# Minibinder designs against a Rieske domain-containing protein

The target was a Rieske domain-containing protein from Nitrospirota.

Target sequence: MPFVPVAKVSDIPPGSALLVEMKERDIALYYLDGQVYATTDLCPHQGASLSGGTLNGEKIVCPWHQWCFNVKDGSSPMNPRLKIKTYEVKEEGDQVFVMVPDSE

Starting minibinder: MKLVVKIYSKRYRSSAFIYRDKKGRLWLARAGGRPRLIPLELARVSLEYVTNNEPEVIVEFLN

Structure prediction before any mutation:
């Protein structure tokens, strides 16, 4: 599972997210309190893009139906069993890397 | 891929679809959007939450 270069920190919009498109999955990147976090971009509710939403504190709010998830651990205040995928992030200067599964 | 779940929100007049591929993996798509891989357990928990808490959303399981 290698770290893959995906974006620049400087490209991540404050108060929102940056979409990184991949073949079978998309990733959303967030800049919060001096650090970059990564989750799936797929809202499990009805398939909206989380990166199109608003980052309110530590929570990304889905633009369509306002389900929300903590960007650090993927949890939702609505239901403790509702947890989206997060990815390990590495930053080297302005370069963001994400640890992505080798399959696919 | 085989369509296995239809989801319709009456409040937002929006549709979503869950498909299963030949390997048994699930894919979620909003109407007009491309399917994206979703873990089986996450899809199950999400549909359960919708069924229990969002009465305006209609979930139809196919076959």

All structures and outcomes here come from computed predictions, not from measurements of binding.

1. For this binder, L28M with V45A was predicted to help binding, and the mutant became the baseline, the best design so far. On the binder's third strand, methionine kept leucine's contacts with target L42, P44, Q46 and G47. In the helix, alanine still met target R81 but gave up target L82, which binder Y49 picked up. The smaller side chain may have let the helix settle, though neither swap was tested alone.

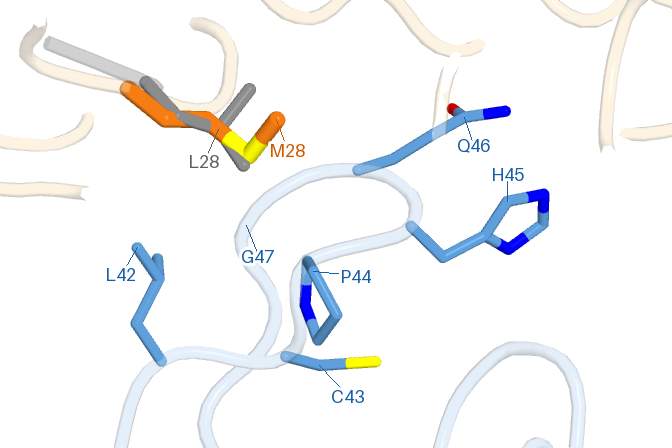
L28M beside target L42 through G47, with the old side chain gray, the new one orange and target residues blue. Each close-up shows one of several predicted models, with close polar atoms joined by dashes; the description keeps to bonds found in a majority of the models.

2. S9D, P35R, S46A and V57I left the predicted hold on the target tighter, making this mutant the baseline. On the first strand, S9 had only grazed target Q46 and H65, whereas aspartate, a good acceptor, hydrogen-bonded to both. I57 reached target H45, and R35 brushed target E24. A46 still lay against target P44 and W67 but lacked serine's bond to the P44 backbone, and binder E54 lost its bond to W67. The new bonds from D9 plausibly outweighed these losses.

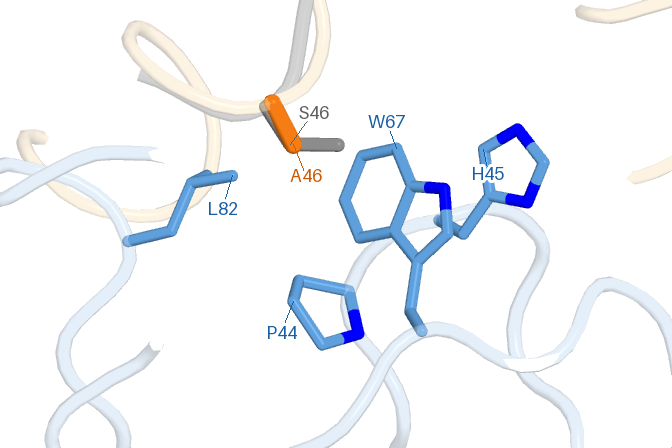
S46A with target P44, H45, W67 and L82.

3. For R30L with L37Q, the predicted binding verdict was unfavorable, and the baseline stood. Leucine widened the third strand's contact from target W64 alone to Q46, G47 and A48 as well. In the following loop, Q37 met target E104 but lost leucine's packing and backbone-to-backbone hydrogen bond with target E24. Losing that anchor may have cost more than the added packing returned.

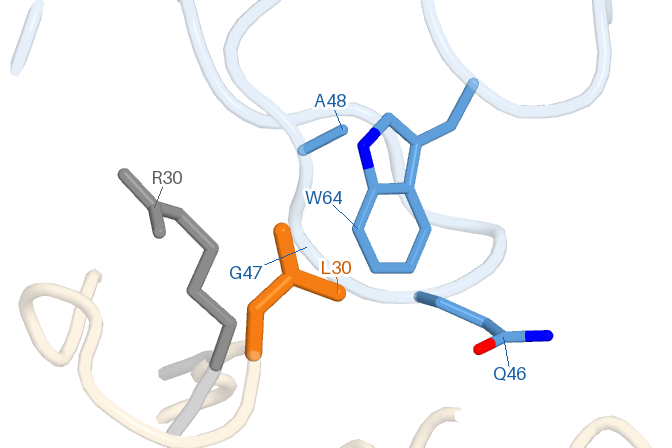
R30L with target Q46, G47, A48 and W64.

4. With S15W, R25K, A45V and E56D in place, modelled binding was weaker than for the baseline, so the swaps were dropped. Binder R25 had made a salt bridge with target E24 and hydrogen bonds to the backbone of target S103 and E104. Lysine, with fewer donors, only skimmed the latter two. V45 displaced binder Y49 from target L82, and binder D9 lost its bond to target Q46. Positions 15 and 56 had no steady contact before or after.

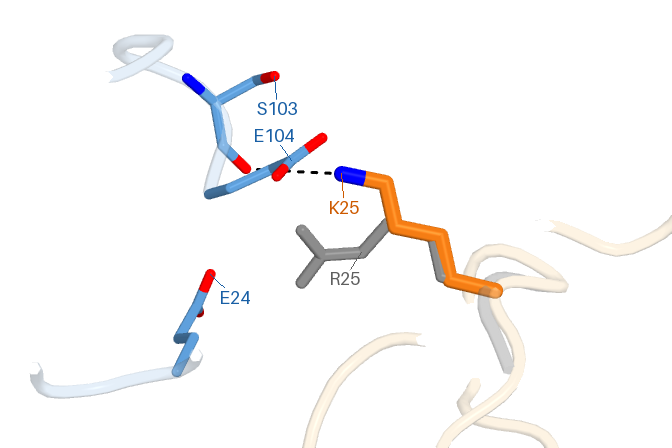
R25K with target E24, S103 and E104.

5. After R25K and M28K, the predicted affinity was lower, and neither was kept. K25 made no lasting contact. K28 hydrogen-bonded to the backbone of target P44 and H45 but lost methionine's packing on target L42 and G47, and binder D9 again let go of target Q46. The new bonds may not have repaid the cost of putting a charge in a largely nonpolar spot.

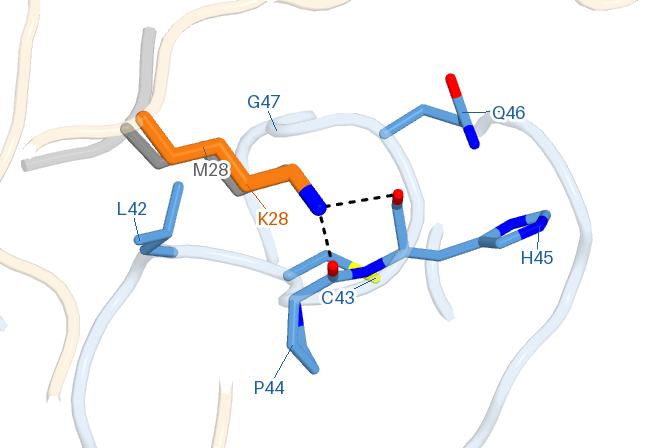
M28K with target L42 through G47.

6. W27Y with R36S was predicted to help binding, and this mutant became the baseline. On the third strand, tryptophan had merely rested against target E24, while tyrosine hydrogen-bonded to it. In the loop, serine traded arginine's bond to the target G47 backbone for one to the target D26 backbone, and packed against target R25 and L42. Binder R34 gained packing on target D26, and binder P39 on target E104. A closer-fitting loop seemed to offset the loss of binder R25's salt bridge and of the contacts from binder A46 and V50 to target W67.

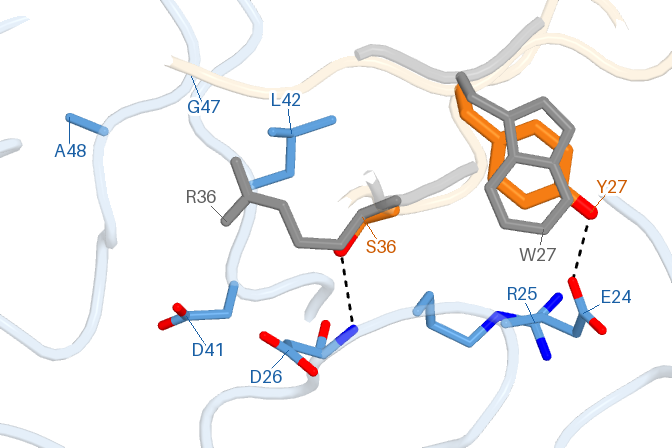
R36S and W27Y with target E24, R25, D26, D41, L42, G47 and A48.

7. D9S, R11E, A45L and E48K left the computed hold far looser, and the baseline was retained. Serine gave up aspartate's bonds to target Q46 and H65. In the helix, K48 erased the salt bridge to target R81 and placed a like charge near it. L45 touched R81 as alanine had, and E11 lost a faint contact with target H65. The two broken polar anchors were the likeliest causes.

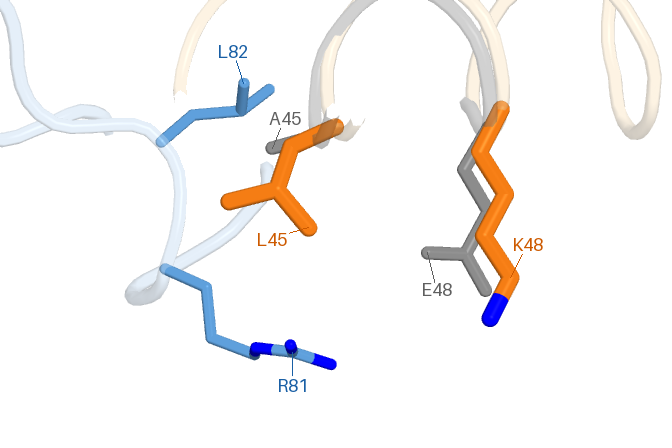
A45L and E48K with target R81 and L82.

8. The predicted verdict on L37F, L42I, A45I and E54D was strongly unfavorable, and none was carried forward. F37 kept the backbone bond to target E24, but its packing moved from target E24 and E104 to R25. I42 kept target P44 while exchanging L82 and I84 for K83, and I45 took up target L82. In the loop after the helix, D54 lost glutamate's hydrogen bond and packing with target H45, probably for lack of reach. No single swap could be blamed.

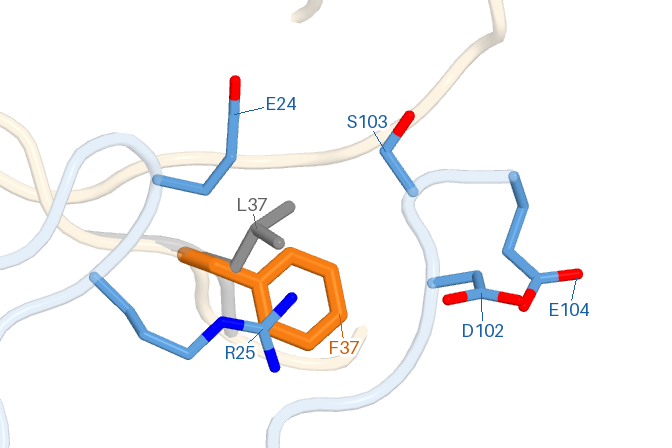
L37F with target E24, R25, D102, S103 and E104.

9. With R25N, M28L, P39R and L42W, predicted binding was far weaker than for the baseline, which stayed. The mutant had no reliable docked position, so its contacts could not be read. Leucine had already fitted at binder position 28 in the starting design, making the others more suspect. Tryptophan may have crowded target P44, L82 and I84, and R39 replaced a proline lying against the positively charged target K85.

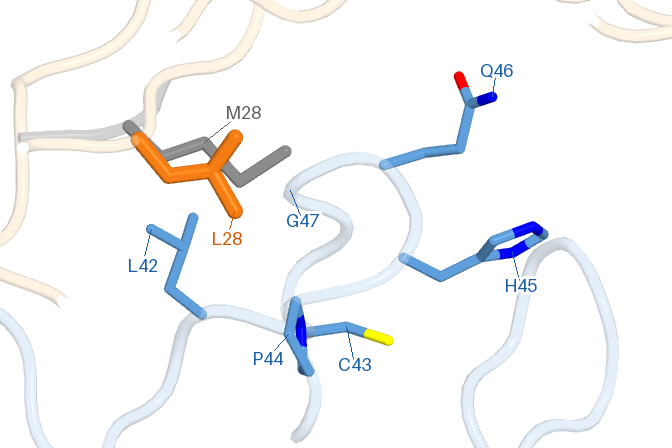
M28L with target L42 through G47.

10. After S36R and A45V, both returns to starting residues, the computed affinity was lower, so the baseline held. R36 bonded to the backbone of target G47 instead of D26, and V45 touched target L82 again. Binder R25's salt bridge and the target W67 contacts of binder A46 and V50 came back, but binder R34, L37 and P39 lost packing on target D26, E24 and E104, respectively. This suggested that the loop's fit mattered more than the recovered contacts.

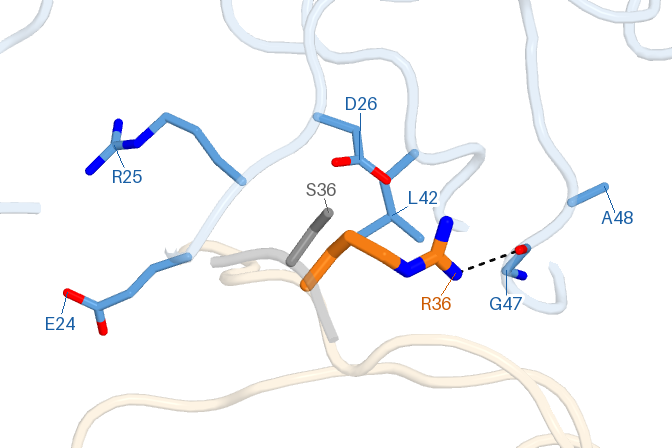
S36R with target E24, R25, D26, L42, G47 and A48.

11. I7M with L42M was predicted to be binding-neutral and was not adopted. Either side chain at binder position 7 only grazed target H45 and Q46. M42 held target P44 and I84 and ceded L82 to binder A45. Small gains along the helix and last strand apparently balanced lost packing at binder S36 and L37.

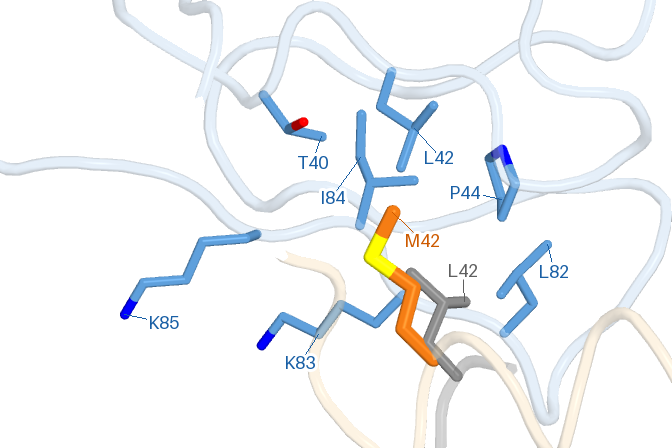
L42M with target T40, L42, P44 and L82 through K85.

12. S14L and Y49L left the modelled hold about as it was, and the baseline unchanged. On the second strand, leucine reached target W64, where serine had only brushed target Q46. In the helix, L49 kept target W67 and L82 and exchanged M78 for N79. An aromatic ring therefore seemed unnecessary there, although a gain from one swap could have masked a loss from the other.

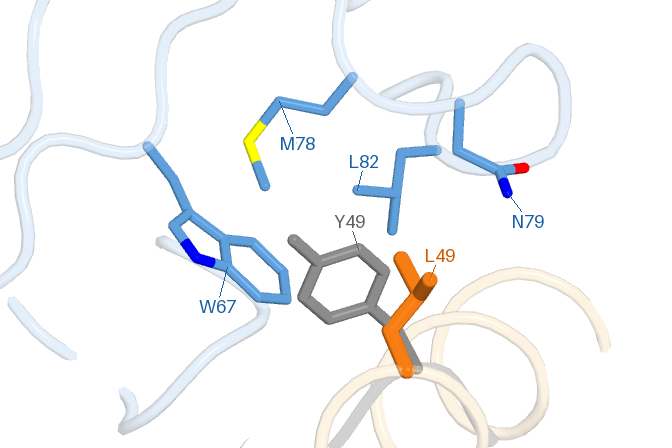
Y49L with target W67, M78, N79 and L82.

13. For L37F, A45L, E48L and Y49F, the predicted verdict was strongly unfavorable, and the mutant was set aside. L48 could not form the salt bridge to target R81, and L45 added no contact. F49 kept target W67 but lost M78 and L82. F37 again retained its backbone bond while shifting its packing from target E24 to R25, and binder S36 and P39 again lost contacts. The ring may have unsettled the loop just as the helix lost its grip.

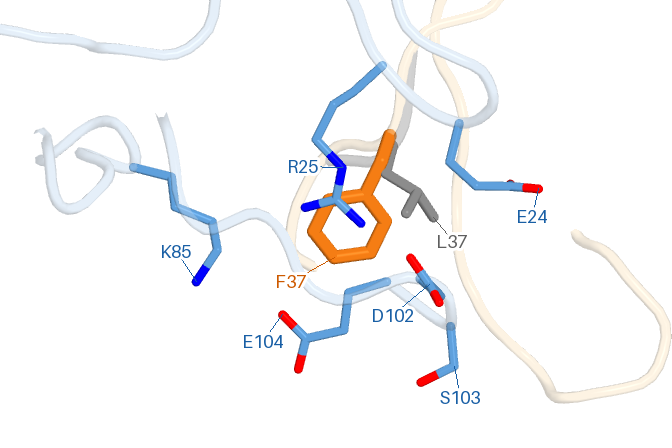
L37F with target E24, R25, K85, D102, S103 and E104.

14. With Y12W and I38D in place, predicted binding was far weaker than for the baseline, and both were discarded. No dependable arrangement of the complex emerged. In the baseline's loops, Y12 had rested on target H65, and I38 on target L42 and P44. Forcing a carboxylate onto that nonpolar patch was a likely cause, but the larger ring at position 12 could not be excluded.

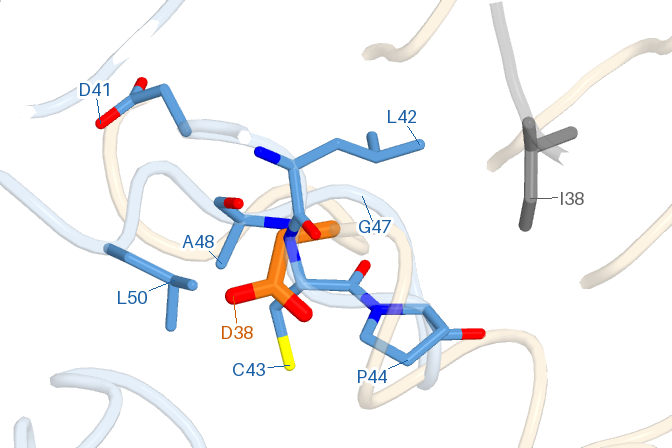
I38D, laid onto the earlier design's pose, with target D41 through P44, G47, A48 and L50.

15. After A16L and L37M, the predicted affinity was about the same, so the baseline remained. On the second strand, L16 met target Q46 as alanine had, while binder M28 lost that contact. M37 preserved leucine's backbone bond and packing and added target R25 and S103. A flexible nonpolar chain seemed to fit here, though the extra contacts brought no net gain.

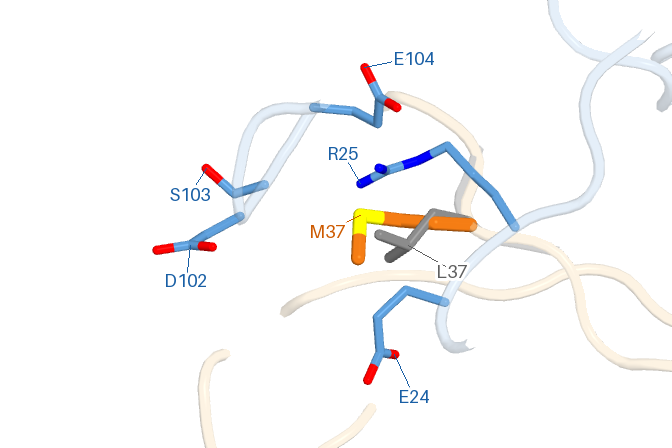
L37M with target E24, R25, D102, S103 and E104.

16. R34H with E48D was predicted to hinder binding and was not kept. From its loop, binder R34 had formed a salt bridge with target D26, bonded to the target M22 backbone and packed on target E21 and D26. Histidine, shorter and mostly uncharged, hardly reached E21 or D26. Since D48 retained the salt bridge to target R81, the missing arginine was the more likely cause.

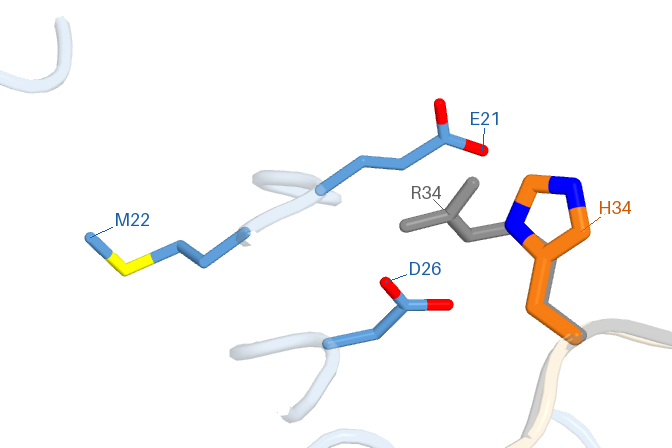
R34H with target E21, M22 and D26.

17. R44Y, A45P, E48R and I57V left the predicted hold far looser, and the baseline stood. R48 removed the salt bridge and set a positive charge near target R81. P45 still touched R81, but proline may have distorted the helix. Y44 and V57 gave up only faint contacts, with target R81 and H45, respectively.

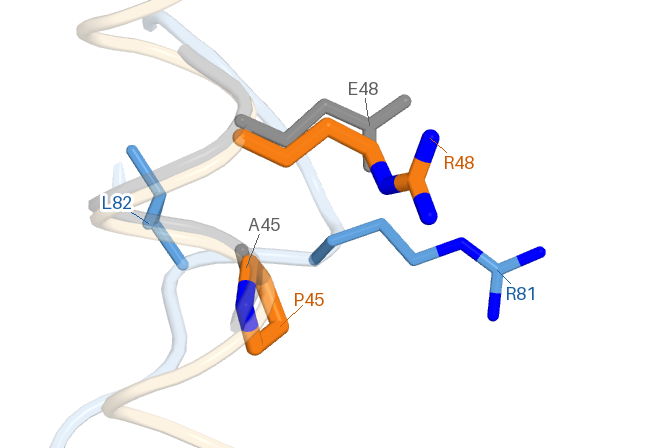
A45P and E48R with target R81 and L82.

The best design overall was mutant 6, which carried S9D, W27Y, L28M, P35R, R36S, V45A, S46A and V57I. It was predicted to bind far better than the starting design, with a confidently modelled interface.

Final minibinder: MKLVVKIYDKRYRSSAFIYRDKKGRLYMARAGGRRSLIPLELARAALEYVTNNEPEIIVEFLN

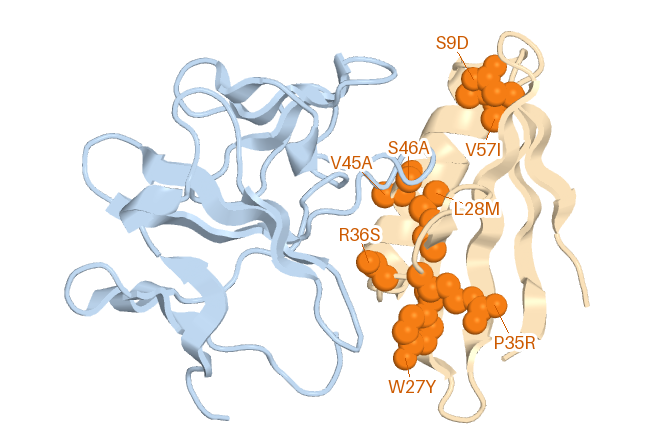
The final complex, with the target pale blue, the binder pale orange and side chains that differ from the start as orange spheres.

Because swaps came in groups, the preferences at single positions remain inferences. At the center, the predictions favored nonpolar binder side chains around target L42 and P44: methionine at 28, isoleucine at 38, and leucine or methionine at 42. Tyrosine or leucine at 49 covered target W67 and L82. Charges at 28 or 38 and tryptophan at 42 appeared only in poorer mutants.

Around that center, the predictions favored matched polar partners: binder D9 for target Q46 and H65, E54 for target H45, Y27 for target E24, R34 for target D26, and E48 for target R81. Arginine was also worth keeping at binder position 25, near the target's acidic tail. Along the loop, serine at 36 and leucine or methionine at 37 suited the backbone bonds to target D26 and E24.

The predictions argued against shortening binder R34 or E54, removing or reversing the charge at 48, and placing phenylalanine or glutamine at 37. At binder position 45 they favored alanine, as every mutant that replaced it fared worse, though always alongside other swaps.